# Stepwise replacements in a nanobody against acylphosphatase

The target was an acylphosphatase from Alphaproteobacteria: MIKKTSIKIVHIFITGRVQGVSYRWWFQKEAEKKKIIGWVRNRTSNRVEAEIAGDESNINEMIKNCKSGPLLAEVENVVINSVDQLTQVNKNIKGIKILETI

The starting binder was a 125-residue nanobody (VHH): EVQLVESGGGLVQPGGSLRLSCAASGFTFSFYYMSWVRQAPGKGLEWIGRITAFGFAIYNPSLKSLVTISRDNSKNTLYLQMNSLRAEDTATYYCARGAEPYSSSARYPGALKYWGQGTTVTVSS

Backbone model:
Amino acid sequence: MIKKTSIKIVHIFITGRVQGVSYRWWFQKEAEKKKIIGWVRNRTSNRVEAEIAGDESNINEMIKNCKSGPLLAEVENVVINSVDQLTQVNKNIKGIKILETI
Amino acid sequence: EVQLVESGGGLVQPGGSLRLSCAASGFTFSFYYMSWVRQAPGKGLEWIGRITAFGFAIYNPSLKSLVTISRDNSKNTLYLQMNSLRAEDTATYYCARGAEPYSSSARYPGALKYWGQGTTVTVSS
Repeated sequence: MIKKTSIKIVHIFITGRVQGVSYRWWFQKEAEKKKIIGWVRNRTSNRVEAEIAGDESNINEMIKNCKSGPLLAEVENVVINSVDQLTQVNKNIKGIKILETI
Repeated sequence: EVQLVESGGGLVQPGGSLRLSCAASGFTFSFYYMSWVRQAPGKGLEWIGRITAFGFAIYNPSLKSLVTISRDNSKNTLYLQMNSLRAEDTATYYCARGAEPYSSSARYPGALKYWGQGTTVTVSS
């Protein structure tokens, strides 16, 4: 029996009190536990932006966990800007990169 | 300073295959999502697909069975593999880059800031 691979890539914004509360470091650790790869950064107007790829169930769980965030965060919204399906993941790329604020 | 130079276009018979290349310079290639866009004679721009800095490709659904996008960050080169070519695939093919590193909006031609000169593919008997 051959199972279909279901790899999801999502682009999200996280709003609320999410800067200065270790959100990006928490995000990196949580996503890496779930074998999720991609990046996270601070944006203007008190937002965190990320684009992440991984197994669909793990991506869905990560998005759910982003609604809570780290202990000191007060998340108002997790906005899913885009969702796409992938058939393969680049094996040479690991982890979550923390990018420069823009 | 940002330069994108496509190559590999030419005449190909229906049912044939072709690989296009895009040589990038003037920026840190590995930080940028890259896109392929085509324009058939007398028609508007058609987005083919986008590849992330990490090598994840997303395609126009109408084209995804015909094309494969890849990149080689060590060579600063973007590729478009096309198979089972048809007359309607005759077009000028452009590689393009968005304004920001890691830009998810690189799927829309209007969000692409830097463009190559294009390479022409003609599918004809």

Every structure and binding outcome here was predicted, and none was measured. Numbering runs sequentially along each chain, following no antibody scheme.

The site lay across the target's strands and neighbouring loops. Target residues I9, I37, A53, L86, V89 and I93 offered a hydrophobic patch to the binder's CDR2 loop, alongside G38 and W39. The target's H11, R41, R43, E51 and D84 made up a more polar region, met largely by CDR3. All replacements below were made in the binder.

## Step 1: E100W and S104R

E100 formed a salt bridge with target R43, and S104 rested against target H11. The predicted hold became far looser, and the start remained the running best. No reliable pose emerged. Losing a charge pair while adding two bulky side chains may have spoiled the fit.

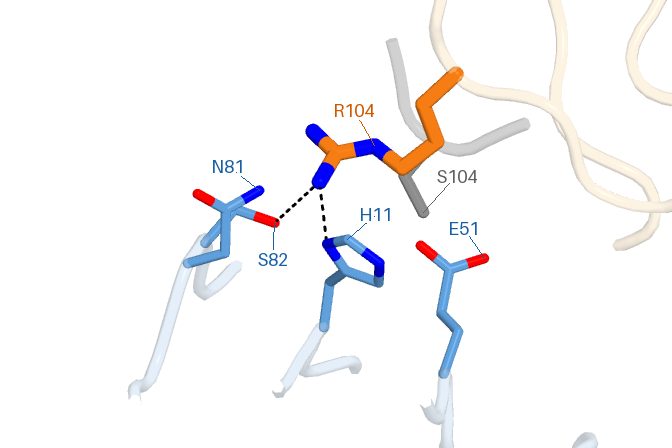
S104R near target H11, E51, N81 and S82, with the old side chain gray, the new one orange and target residues blue. Dashes in these pictures mark polar contacts in a single prediction; the text follows the consensus of the predictions, so the two can differ.

## Step 2: F54L and S104P

F54 lay against target G38, W39 and I93, and S104 against H11. Predicted affinity rose, and this variant became the running best.

L54 kept G38 and I93 but lost W39, and binder R50 lost its salt bridge to target E51. P104, however, touched target H11, W39 and E51. Its ring may have added packing and stiffened CDR3, though neither replacement was tested alone.

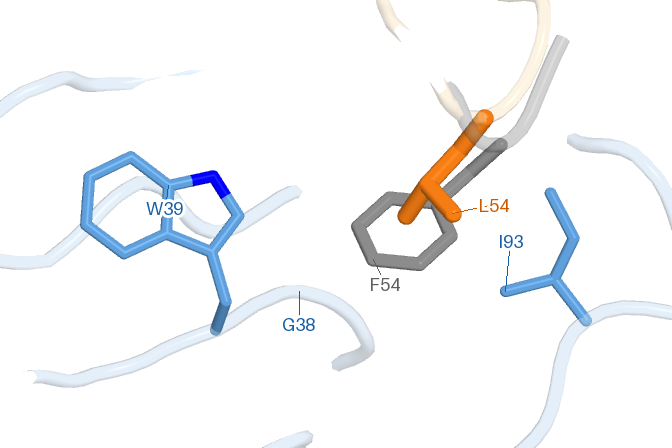
F54L beside target G38, W39 and I93.

## Step 3: T52L and E100D

T52 grazed target I9 and E51, while E100 paired with target R43 and touched I102. Binding was expected to be greatly diminished, and the running best stood. The variant could not be placed with confidence. Leucine may have crowded the interface, and aspartate has less reach than glutamate.

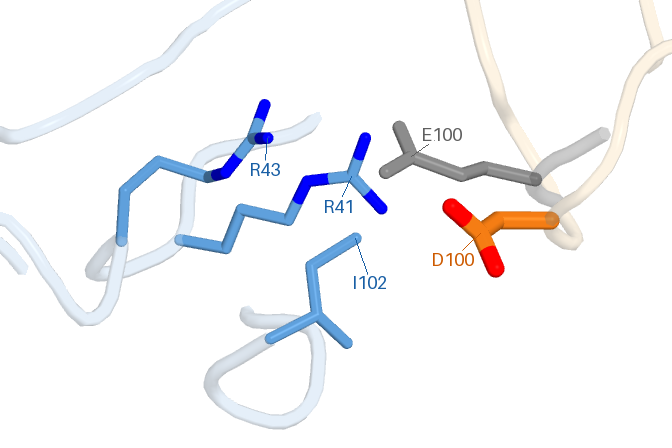
E100D beside target R41, R43 and I102.

## Step 4: L54G and R107Y

L54 touched target G38 and I93, and R107 formed a salt bridge with target D84. The computed hold was far looser, so neither replacement was kept. No dependable pose was found, plausibly because glycine removed a hydrophobic side chain while tyrosine removed a complementary charge.

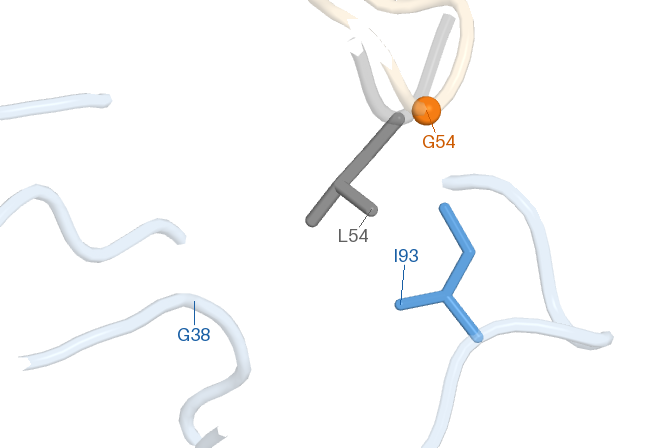
L54G with target G38 and I93, the variant laid onto the earlier design's pose.

## Step 5: L54F and E100G

L54 met target G38 and I93, and E100 met target R43 and I102. Predicted affinity sank below the running best, which was retained.

F54 regained target W39 and made a backbone hydrogen bond to target N90, which binder F56 now also touched. Binder R50 again paired with target E51. G100 had no lasting contact, suggesting that losing the glutamate outweighed these gains.

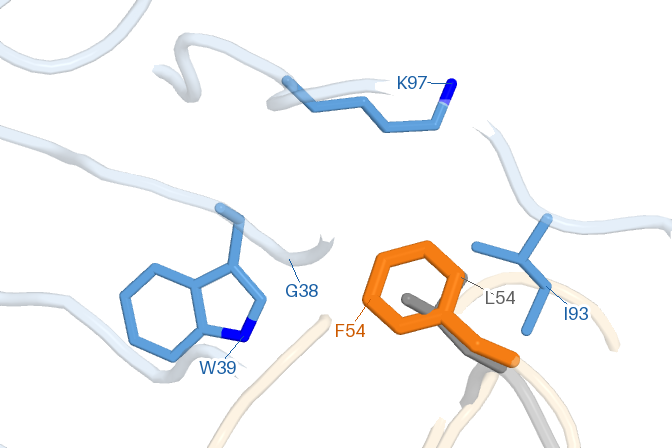
L54F among target G38, W39, I93 and K97.

## Step 6: L54I and E100D

Again, L54 lay on target G38 and I93, and E100 paired with target R43. Binding was expected to be diminished, and the variant was set aside.

I54 added target W39, but D100 made no stable contact and binder P104 lost target E51. Aspartate, one carbon shorter, probably could not carry its charge to R43.

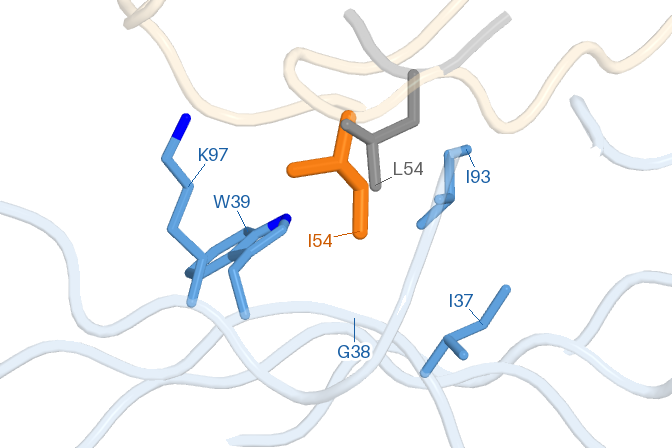
L54I among target I37, G38, W39, I93 and K97.

## Step 7: P104S and R107Y

P104 sat against target H11, W39 and E51, and R107 paired with target D84. The modelled hold loosened, leaving the running best unchanged.

S104 kept H11 and hydrogen-bonded to E51 but lost W39, while Y107 found no steady partner. The new bond apparently did not repay the lost packing and salt bridge.

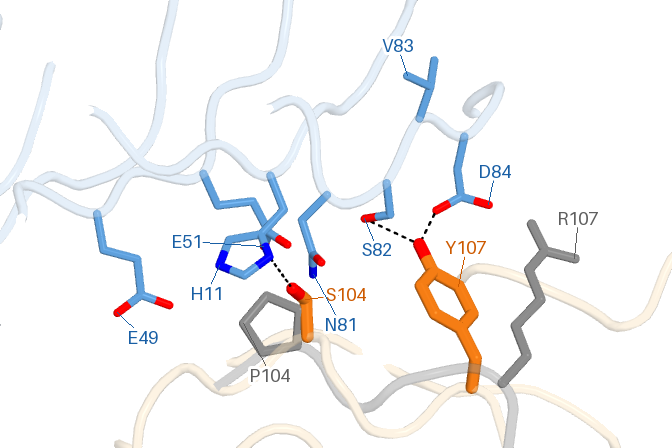
P104S and R107Y with target residues including H11, E51 and D84.

## Step 8: Y33K and T52I

Y33, in CDR1, hydrogen-bonded to target W39 and E51 and leaned on E51. T52 brushed target I9 and E51. Predicted affinity fell far below the running best, and both replacements were dropped. The binding geometry was uncertain. Lysine could in principle pair with E51, but probably could not mimic tyrosine's ring and hydroxyl.

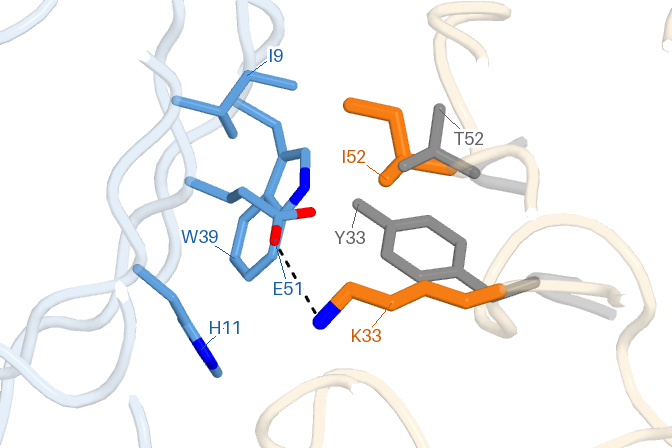
Y33K and T52I near target I9, H11, W39 and E51.

## Step 9: Y33K and R107K

Y33 bonded to target W39 and E51, and R107 to target D84. Much weaker binding was expected, so the running best stayed. Again there was no trustworthy pose. Keeping a positive charge at 107 was not enough alongside Y33K, though either replacement could have done harm.

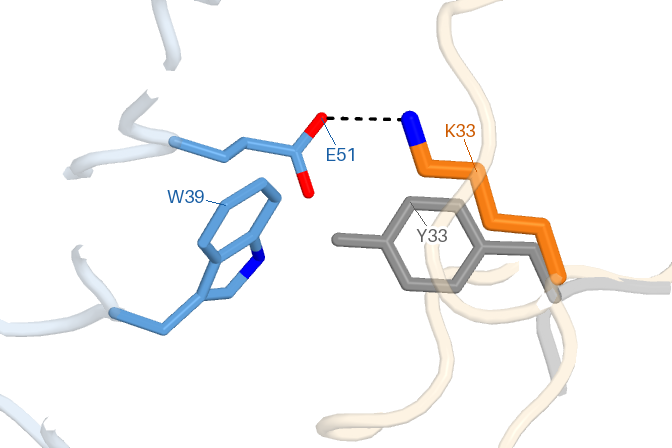
Y33K beside target W39 and E51.

## Step 10: T52N and I58M

T52 skimmed target I9 and E51, and I58, also in CDR2, rested on target I9 and D84. The predicted hold was far looser, and the pair was discarded. With no reliable pose, contacts could not explain the result. Flexible methionine may have fitted less well than branched isoleucine.

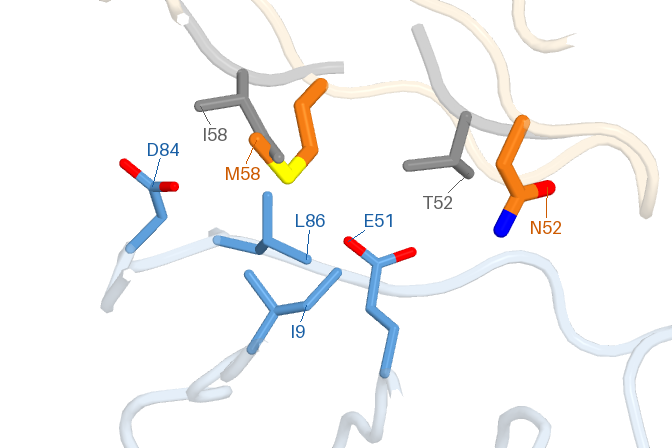
I58M and T52N near target I9, E51, D84 and L86.

## Step 11: P101Y and P104G

The backbone of P101 hydrogen-bonded to target R41, and P104 touched target H11, W39 and E51. Computed affinity dropped far below the running best, which stood. The binder found no settled placement. Removing two prolines may have left CDR3 too flexible to present its contacts.

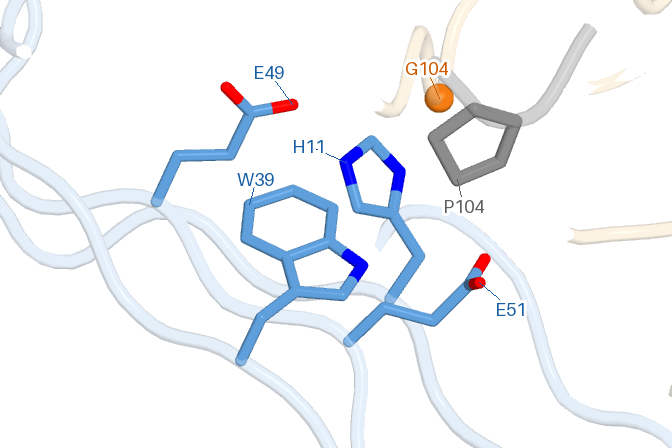
P104G with target H11, W39, E49 and E51.

## Step 12: L54F and F56I

L54 touched target G38 and I93, while F56 spanned target I9, I37, A53, L86, V89 and I93. Binding was expected to improve, and the variant became the running best, with P104 carried along.

F54 added target W39 and K97, and the salt bridge from binder R50 to target E51 returned. I56 kept only I9, L86 and V89. An aromatic ring at 54 with a smaller neighbour may have seated CDR2 better.

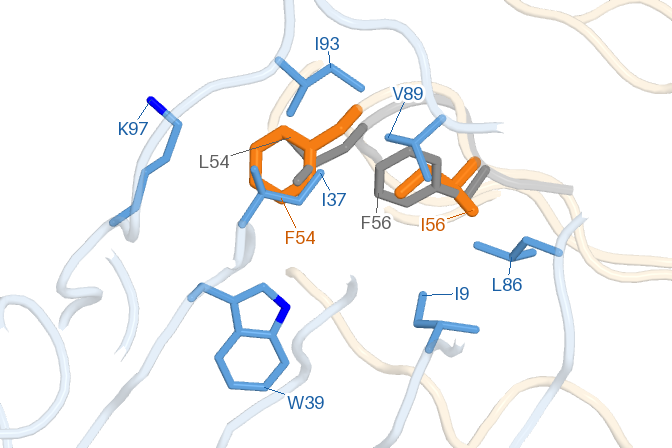
F56I and L54F among target I9, I37, W39, L86, V89, I93 and K97.

## Step 13: Y33L and R107L

Y33 hydrogen-bonded to target W39 and E51, and R107 paired with target D84. The modelled hold became far looser, and neither leucine was kept. No convincing pose appeared, probably because leucine side chains can supply neither hydrogen bonds nor charge.

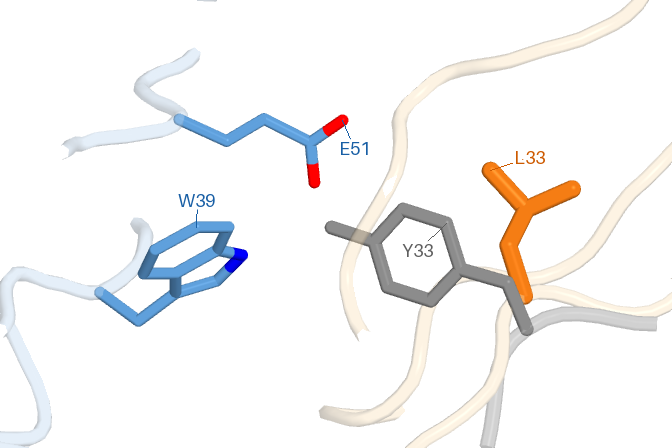
Y33L beside target W39 and E51.

## Step 14: F54P and I58Y

F54 covered target G38, W39, I93 and K97, and I58 met target I9 and D84. Predicted affinity sank far below the running best, which was retained. The pose was unresolved. Proline may have distorted CDR2, and tyrosine may have been too large at 58.

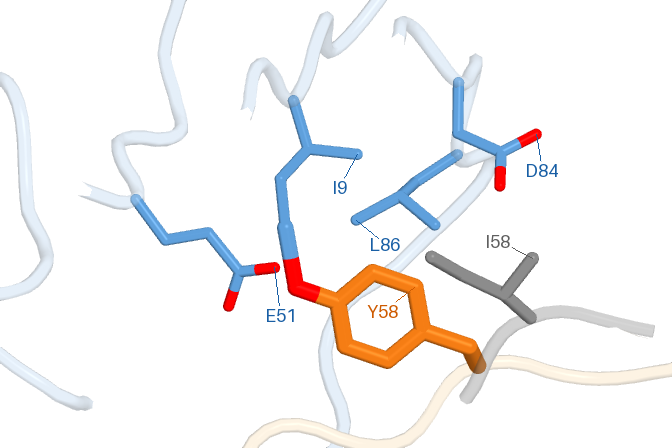
I58Y near target I9, E51, D84 and L86.

## Step 15: Y102W and R107E

Y102 lay against target W39 and L99, and R107 paired with target D84. Sharply diminished binding was expected, and the variant was dropped. It had no reliable placement. Glutamate would likely repel D84, and tryptophan may have overfilled the space beside W39.

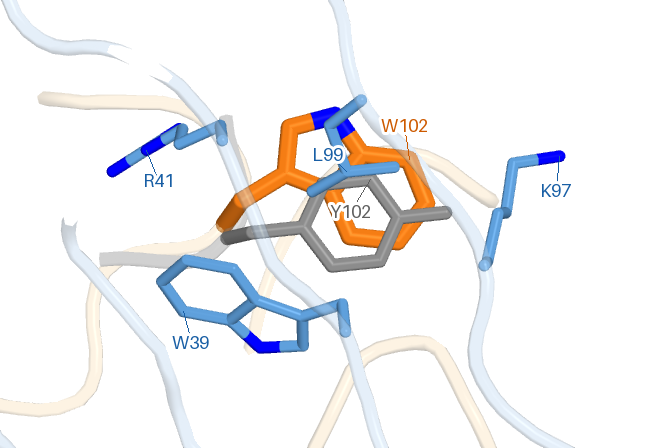
Y102W among target W39, R41, K97 and L99.

## Step 16: F31D and T52N

F31, in CDR1, had no lasting target contact, and T52 only grazed target I9 and E51. The predicted hold tightened, and both replacements entered the running best.

N52 hydrogen-bonded to E51, while D31 stayed uninvolved. That bond was a plausible cause, although F31D may have contributed. T52N had also appeared in step 10, so that loss probably reflected I58M or the different surrounding residues.

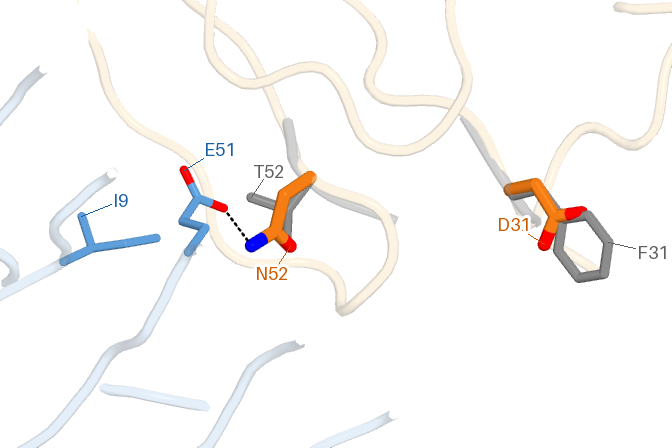
T52N and F31D with target I9 and E51.

## Step 17: S103D and P109I

Neither S103 nor P109, both in CDR3, touched the target consistently. Predicted affinity rose above the running best, and both replacements were carried forward. D103 and I109 made no steady contacts either, so the interface did not explain the gain. An effect on loop shape was possible.

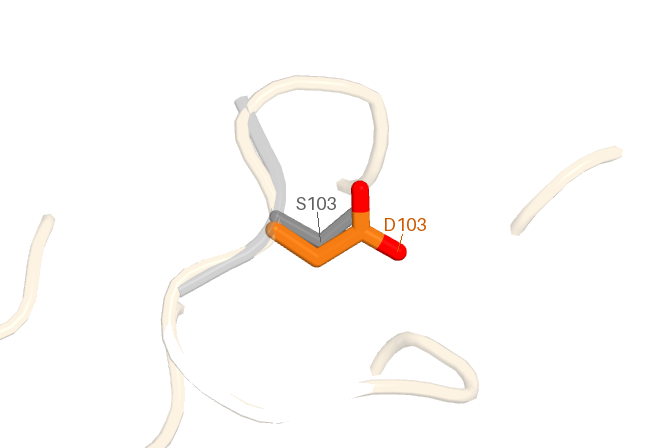
S103D, with no target residue near enough to be drawn.

## Step 18: F54R and Y102F

F54 now touched target G38, W39 and I93. Y102 met target W39, K97 and L99, with a backbone hydrogen bond to R41. Binding was expected to be diminished, and the running best stood.

R54 kept I93 and bonded to the backbone of target K94 and G95, but left G38 and W39. F102 lost only K97. The new polar bonds seemingly did not compensate for the lost packing.

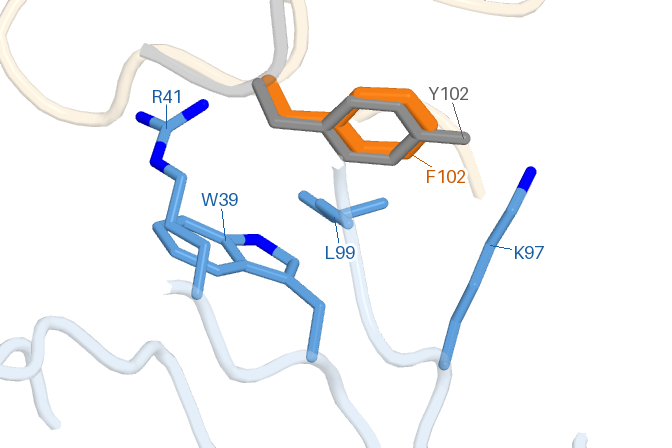
Y102F among target W39, R41, K97 and L99.

## Step 19: Y102F and P104G

Y102 engaged target W39, R41, K97 and L99, and P104 met target H11, W39 and E51. The computed hold was looser, and neither replacement was kept.

F102 preserved the tyrosine's contacts and binder I56 gained target I9, but G104 only brushed H11 and E51. Losing proline's packing and rigidity was the likelier cause, though a role for the missing hydroxyl could not be excluded.

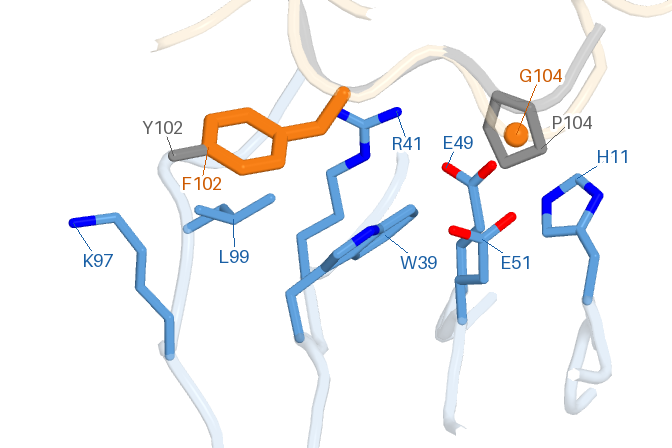
Y102F and P104G with target residues including H11, W39, R41, E51 and L99.

## The resulting design

The best design overall came from step 17: EVQLVESGGGLVQPGGSLRLSCAASGFTFSDYYMSWVRQAPGKGLEWIGRINAFGIAIYNPSLKSLVTISRDNSKNTLYLQMNSLRAEDTATYYCARGAEPYDPSARYIGALKYWGQGTTVTVSS

It carried F31D, T52N, F56I, S103D, S104P and P109I, with position 54 back at phenylalanine. Its interface was confidently modelled, and its predicted binding was far better than that of the start.

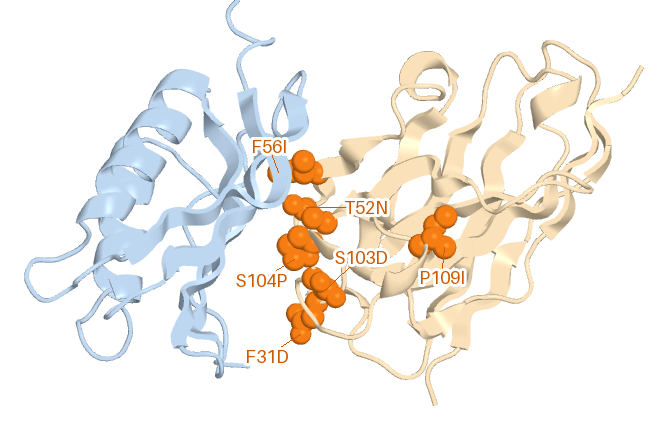
The final complex, with the target pale blue, the binder pale orange and side chains that differ from the start as orange spheres.

## What this target wants from a binder

The predictions favored a polar network around target E51: binder Y33, which also bonded to target W39, together with R50 and N52. They also favored two long charged side chains, E100 for target R43 and R107 for target D84.

On the hydrophobic side, they favored aromatic F54 against target G38, W39 and I93, branched I56 against target L86 and V89, and isoleucine at 58. In CDR3, the preferred arrangement had the backbones of P101 and Y102 bonded to target R41, the Y102 ring on target W39, K97 and L99, and P104 against target H11, W39 and E51. D31, D103 and I109 accompanied gains without an evident contact role.

Predicted binding suffered in variants that replaced Y33 or R107, shortened or neutralized E100, put larger hydrophobic residues at 52, altered I58, P101 or Y102, or placed glycine at 54 or 104. Because replacements always came in pairs, these preferences are inferences about each position.